The target was the regulator of nucleoside diphosphate kinase from Cyclobacteriaceae, possibly a single domain of the full protein.

Target sequence: MQEPIMVTTSIYDFIKDRIRRKRVTPAEEQLLTAELQTAKQVVSRELPENVVKVGSRVSIKDHTLGIEKEYHFVGMGKSKPSKGRYAIDSSIALATLGRKEGNVIDWTFDDSMRKIEILSVKNTV

Starting design, a 72-residue minibinder: GDDDEEEKKIEQEFFEIMFRRTLLRLAALGGDATTTTINTTIARVINEYSFLFPMDEAFYRRFARYFYRRYQ

The predicted pose of the binder on its target:
């Protein structure tokens, strides 16, 4: 059983809206709907430094694929993968928003379950 | 185009969400709100949702107009 995500109300609203508008895959809809049921909603100042949020630079290991990669999660419309920037509506962002450094999760990407680990979360000043 | 229509629809729906959140914040303050308090609250809500849209002065003015048109 995965630990509840910790998100601001605005991120909670965002994820709920993505589900309602069918802007996620059916697998993502099932997973995110379940995550929202137990999500901890907090104000921004209550988010710990080790929790993935908008603006975070996150190192993620995909144990299924054997790949380790750094992601800089940015706002909508600001994706530039060639520079490591991924919008918060990307699949990897939706899988990891609100999760703590050190978490290992099972998440379905394009109908394939992958085991990913959040190695580090860095936030810039 | 279709992208423009979709963007307007998304903005409008989040304006409704942001309107309700602004009302909840004003209600939590426990009284009749001054214009200063309302505008400050609007700005804080806009900032909380700034990750959704390119935020600029035009966006702020569109949401503020939307808010005041409905706030009575």
């Amino acid at each position: 059983m995965q630990e509840p995500i910790m998100v601001t109300t605005s991120i909670y609203d965002f994820i709920k809206d993505r589900i309602r508008r069918k802007r996620v895959t059916p697998a993502e809809e099932q997973l995110l709907t379940a995550e929202l049921q137990t999500a901890k909603q907090v104000v921004s100042r209550e988010l710990p430094e080790n929790v993935v949020k908008v603006g975070s630079r996150v190192s993620i290991k995909d144990h299924t694929l054997g790949i380790e990669k750094e992601y800089h999660f940015v706002g909508m419309g600001k994706s530039k993968p060639s520079k490591g920037r991924y919008a918060i509506d990307s699949s990897i962002a939706l899988a990891t928003l609100g999760r703590k450094e050190g978490n290992v999760i099972d998440w379905t990407f394009d109908d394939s379950m992958r085991k990913i680990e959040i190695l580090s979360v860095k936030n810039t000043v | 185009g279709d992208d423009d229509e979709e963007e307007k629809k998304i903005e409008q729906e989040f304006f409704e969400i942001m309107f309700r959140r602004t009302l909840l914040r004003l209600a939590a303050l426990g009284g009749d709100a001054t214009t200063t308090t309302i505008n400050t609250t609007i700005a804080r809500v806009i900032n909380e949702y700034s990750f959704l849209f390119p935020m600029d002065e035009a966006f702020y003015r569109r949401f503020a107009r939307y808010f005041y048109r409905r706030y009575q």

The site comprised a helical stretch of the target, from T9 to R21, and the loop residues R23, V54, G75, M76, K78 and I88. It offered both charged and nonpolar side chains, and the binder faced it with its first two helices. Every structure and binding outcome described here came from computation, not experiment. All mutations were in the binder, and each mutant was built on and compared with the current lead, initially the starting design.

I17Y left predicted binding about the same and was not kept. The isoleucine in helix 1 had rested against target D13. Tyrosine preserved that contact and also reached target K16, to no evident benefit.

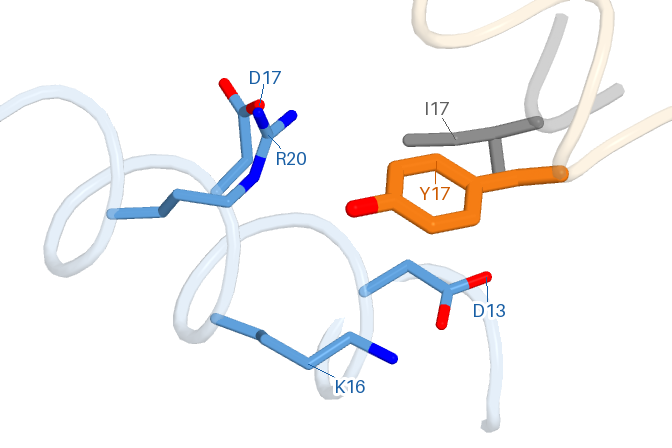
I17Y near target D13, K16, D17 and R20, with the old side chain in gray, the new one in orange and target residues in blue. Dashes in these pictures mark polar contacts in a single prediction; some don't hold up in repeat predictions, and the text doesn't count them.

I10D/R21F was predicted to diminish binding. Binder I10 had only grazed target R21, whereas the binder's own R21 had lain against target T9 and formed a salt bridge with D13. The mutant could not be placed reliably. Phenylalanine cannot pair with a carboxylate, a plausible cause, though the new aspartate may have contributed.

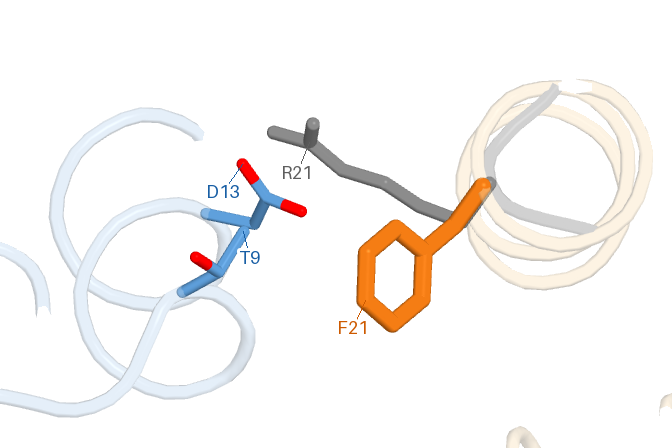
R21F near target T9 and D13, with the mutant laid onto the earlier pose.

With E13K/I17M, the modelled interaction got weaker. Binder E13 had formed salt bridges with target R20 and R21, despite lying near the like-charged D17. Lysine may have been repelled by those arginines, but no dependable pose emerged, and its effect could not be separated from that of methionine beside target D13.

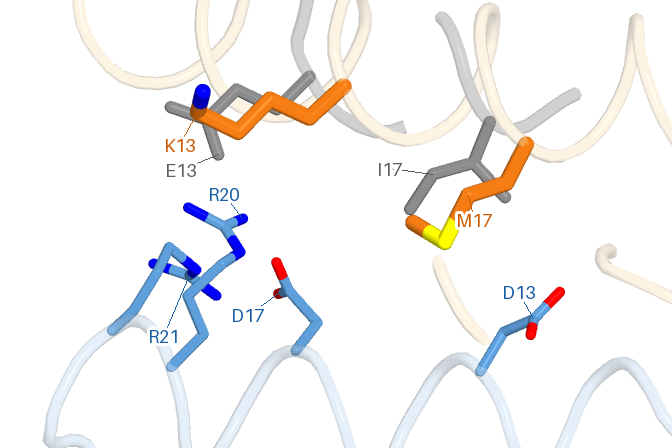
E13K/I17M near target D13, D17, R20 and R21.

Y49S/L52M was predicted to diminish binding greatly. In helix 2, Y49 had touched target S10 and hydrogen-bonded to D13, while L52 had leaned on target F14. The binding geometry became uncertain. Serine retains a hydroxyl but lacks the ring that holds it out, so it probably fell short of D13, although methionine may also have mattered.

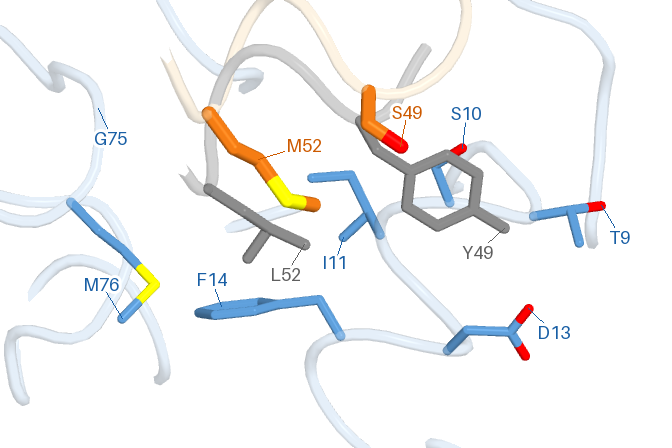
Y49S/L52M near target S10, D13, F14 and M76.

E48R weakened the modelled interaction and left no trustworthy pose. Binder E48 had made a backbone hydrogen bond with target S10. That contact alone did not explain the side-chain preference; perhaps a negative charge better suited this arginine-rich target.

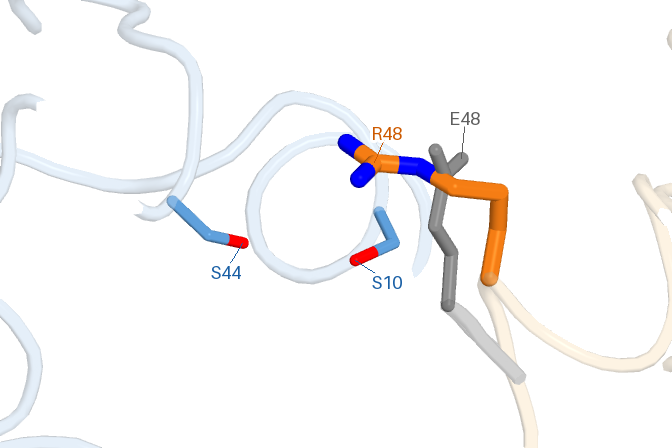
E48R near target S10 and S44.

E13D/E48L was also predicted to diminish binding, with no clear placement on the target. The shorter aspartate might have reached target R20 and R21 less easily, and leucine removed the charge near target S10. Either could have been responsible.

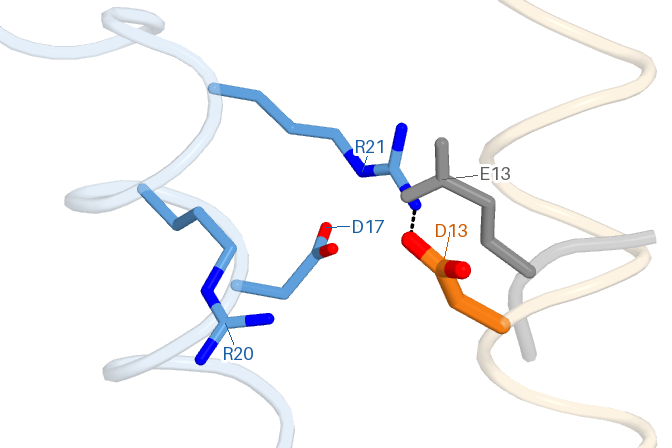
E13D near target D17, R20 and R21.

E13W/R70N was predicted to boost binding greatly and became the current lead. Tryptophan gave up the salt bridges of E13 and lay against target R23 and M76, whose long side chains can suit a broad aromatic face. Position 70, in helix 3, made no lasting target contact before or after, though an indirect effect remained possible.

The binder also shifted. Its F14 gained target M76, its E16 paired with target R21, and its E6 lost target R23. Binder L52 now occupied the patch formed by target S10, I11 and I88 and made a backbone hydrogen bond with M76, roles previously held by F51. The gain may have reflected this whole rearrangement.

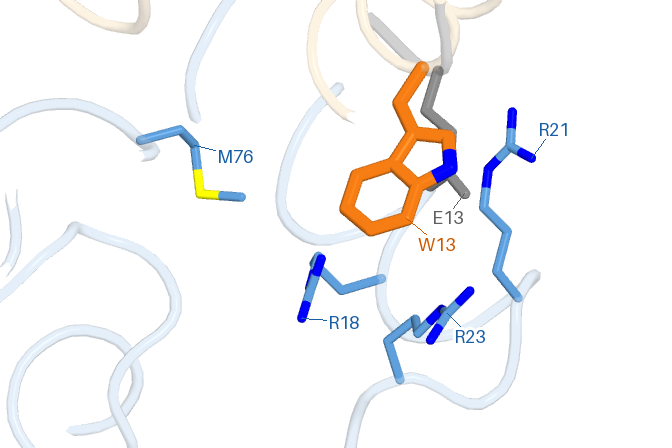
E13W near target R18, R21, R23 and M76, with the old binder laid onto the new pose.

I17M/L52M made the modelled interaction much weaker. The pose moved again, and M52 touched target F14 in place of leucine's patch and backbone bond. M17 kept target D13 but lost D17, while binder I10 and W13 both left target M76. Flexible methionines may have held the arrangement less well than the branched residues they replaced.

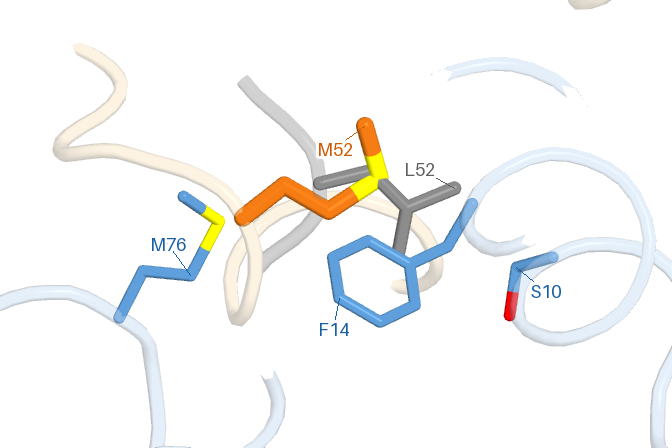
L52M near target S10, F14 and M76, with the old binder laid onto the new pose.

F51N was predicted to boost binding and was carried forward. Since the shift, the phenylalanine had touched only target V54, and asparagine kept that contact, so the large ring appeared dispensable. An unfavorable approach between binder R20 and target R20 disappeared, which may have helped, and binder P54 lost contact with target K78.

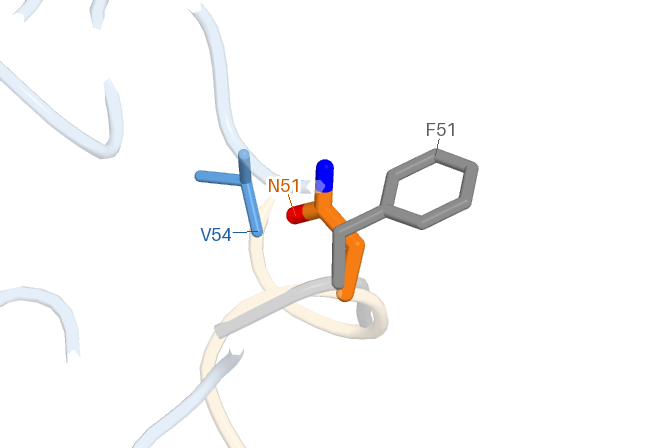
F51N beside target V54.

For R21K/N51A, the modelled interaction got much weaker. Lysine still formed the salt bridge with target D13 but no longer rested on T9, suggesting that charge alone could not replace arginine. Alanine still touched target V54, yet the two R20 side chains drew close again and binder I17 lost target D13. Neither mutation could be singled out.

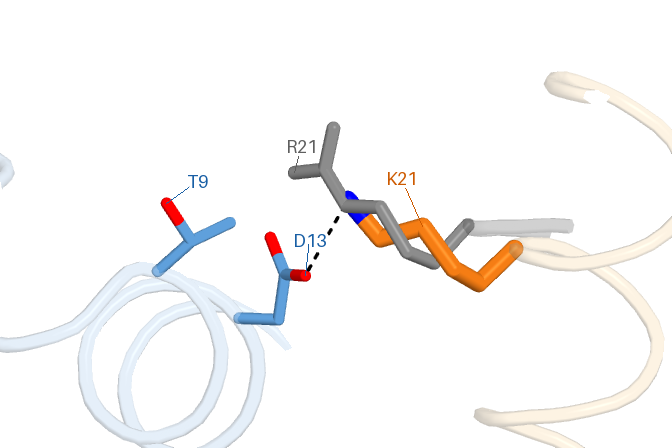
R21K near target T9 and D13.

Y49T was predicted to diminish binding sharply. Tyrosine had packed against target S10 and D13 and hydrogen-bonded to the latter; with threonine, no reliable pose was found. As with serine earlier, a hydroxyl on a short side chain seemed a poor substitute for one on an aromatic ring.

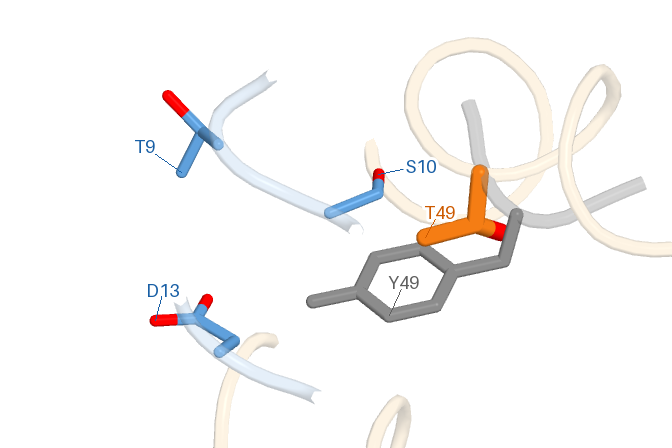
Y49T near target T9, S10 and D13.

L52G/F53Y weakened the modelled interaction greatly and left the pose unresolved. Glycine removed the side chain that had covered target S10, I11 and I88, and may have loosened the helix end that bonded to the M76 backbone. Tyrosine added a hydroxyl to the loop residue that had lain on target M76, with an unknown share in the result.

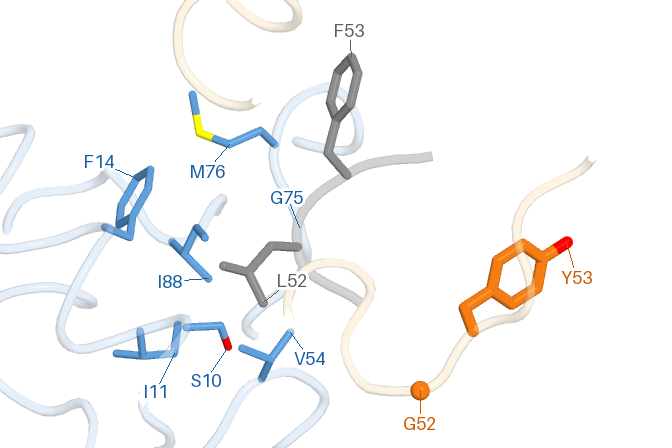
L52G/F53Y near target S10, I11, M76 and I88, with the mutant laid onto the earlier pose.

R21N/Y49F brought a large drop in predicted binding. Asparagine made a hydrogen bond to target D13 in place of the salt bridge and lost T9. Phenylalanine stayed on target S10 but had no hydroxyl to offer D13. Two polar links to the same aspartate were thus altered together.

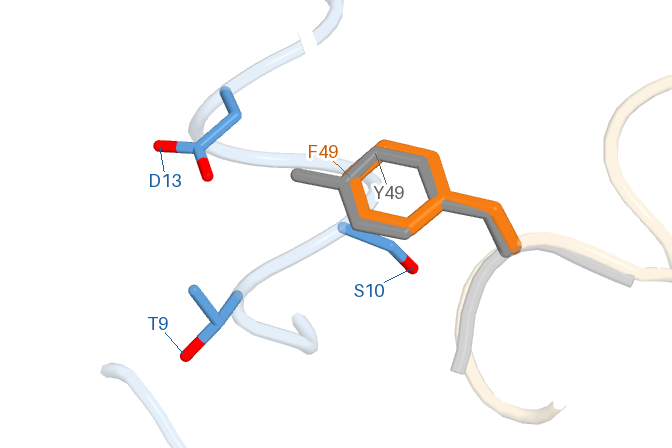
Y49F near target T9, S10 and D13.

F14W/R21H was predicted to diminish binding greatly, and the mutant could not be positioned with confidence. Binder F14 had sat against target F14 and M76, where tryptophan may have been too bulky. Histidine, shorter than arginine and mostly neutral, was unlikely to preserve the salt bridge with target D13.

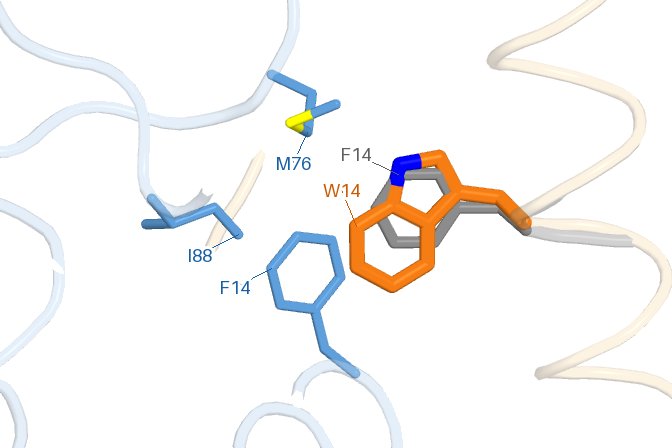
F14W near target F14, M76 and I88, with the mutant laid onto the earlier pose.

R21N alone made the modelled interaction much weaker. Again a neutral hydrogen bond replaced the salt bridge with target D13 and the T9 contact vanished; binder Y49 also stopped packing against D13. This mutation was sufficient for a large loss, pointing to a need for arginine's reach and charge and leaving the cost of Y49F unsettled.

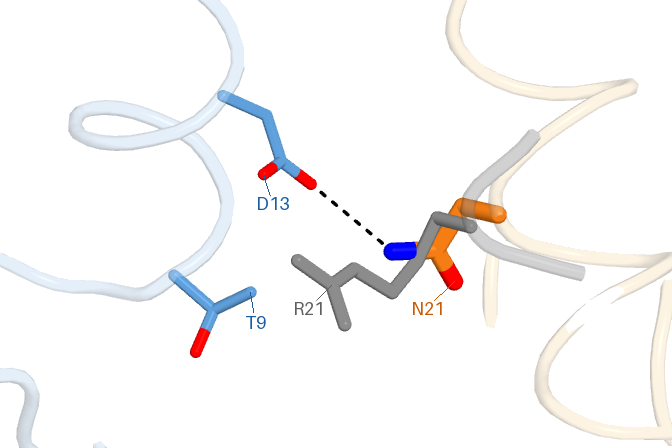
R21N near target T9 and D13.

E16D/L52F was predicted to diminish binding markedly. Aspartate kept the salt bridge with target R21, and phenylalanine kept leucine's contacts while adding target F14 and V54. However, binder I17 lost target D13 and binder F53 lost M76. The larger ring may have displaced its neighbors, though the shortened acid could also have contributed.

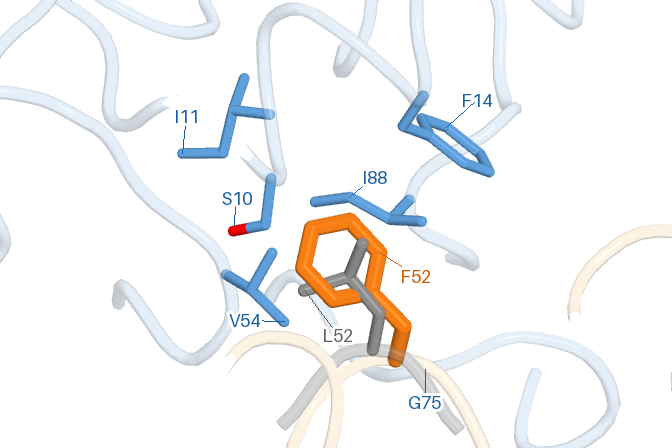
L52F near target S10, I11, F14, V54 and I88.

With K9R/W13E, the modelled interaction got stronger, and this mutant became the current lead. Tryptophan had been lying against target R21, R23 and M76. The restored glutamate still touched R21 and formed salt bridges with R18 and R23, different partners from those it had at the start, while again lying near D17. Position 9 went from no stable contact to a like-charge approach to target R23. The new salt bridges were the likelier benefit, although neither mutation was tested alone.

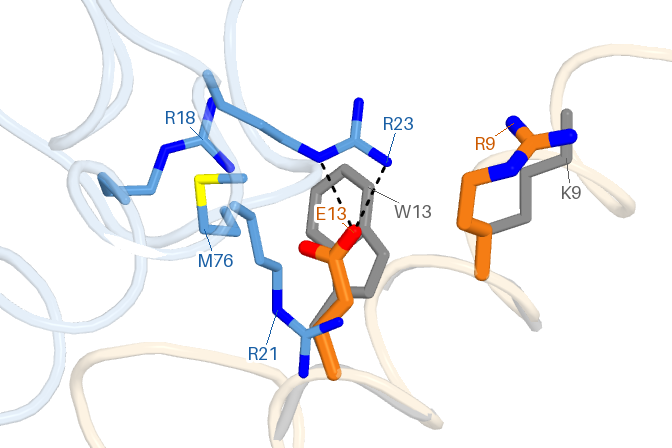
K9R/W13E near target R18, R21, R23 and M76.

E13D/L52F was predicted to diminish binding greatly. Aspartate paired with target R18 and R21 instead of R18 and R23. Phenylalanine again added target F14 and V54, and again binder I17 lost target D13 and F53 lost M76. The repeated pattern implicated crowding by the ring, without excluding a cost from the aspartate.

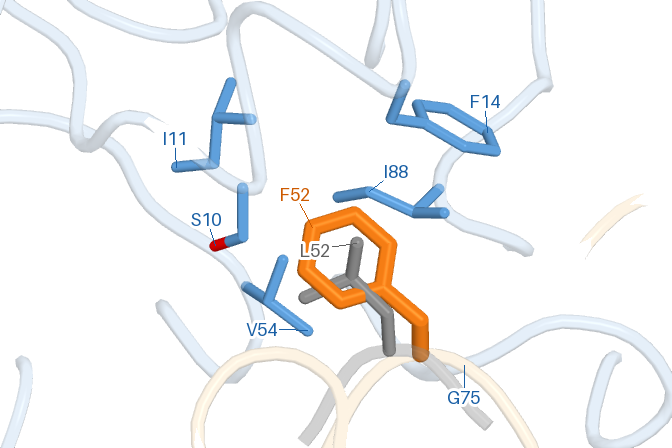
L52F among target S10, I11, F14, V54 and I88.

The best design was the lead obtained with K9R/W13E. Because position 13 had returned to glutamate, it differed from the start only by K9R/F51N/R70N. Its interface was modelled with confidence, and its predicted binding was much stronger than that of the starting design.

Final sequence: GDDDEEEKRIEQEFFEIMFRRTLLRLAALGGDATTTTINTTIARVINEYSNLFPMDEAFYRRFARYFYRNYQ

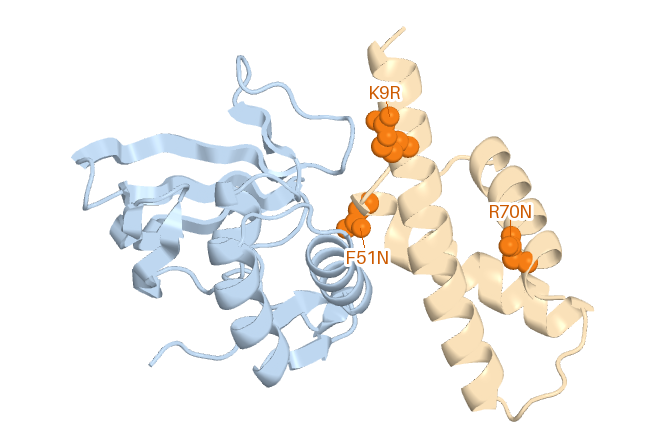
The final complex, with the target in pale blue, the binder in pale orange and side chains that differ from the start as orange spheres.

The predictions favored a binder that engaged target D13 with both R21 and Y49, which also rested on target T9 and S10 respectively. These two positions, with E48 beside target S10, had the clearest support from single mutations. Nonpolar contact came from binder L52 on the patch of target S10, I11 and I88, and from binder I10, F14 and F53 around target M76. Leucine appeared the best fit at 52, although it was never changed alone. Glutamates at 13 and 16 suited the target's arginines, though tryptophan was also accommodated at 13, and asparagine was preferred to phenylalanine at 51 once L52 held the patch. The predictions argued against shortening or neutralizing binder R21, putting a small residue at 49 or placing arginine at 48. More tentatively, they disfavored glycine, methionine or phenylalanine at 52, where even added contacts accompanied weaker modelled binding.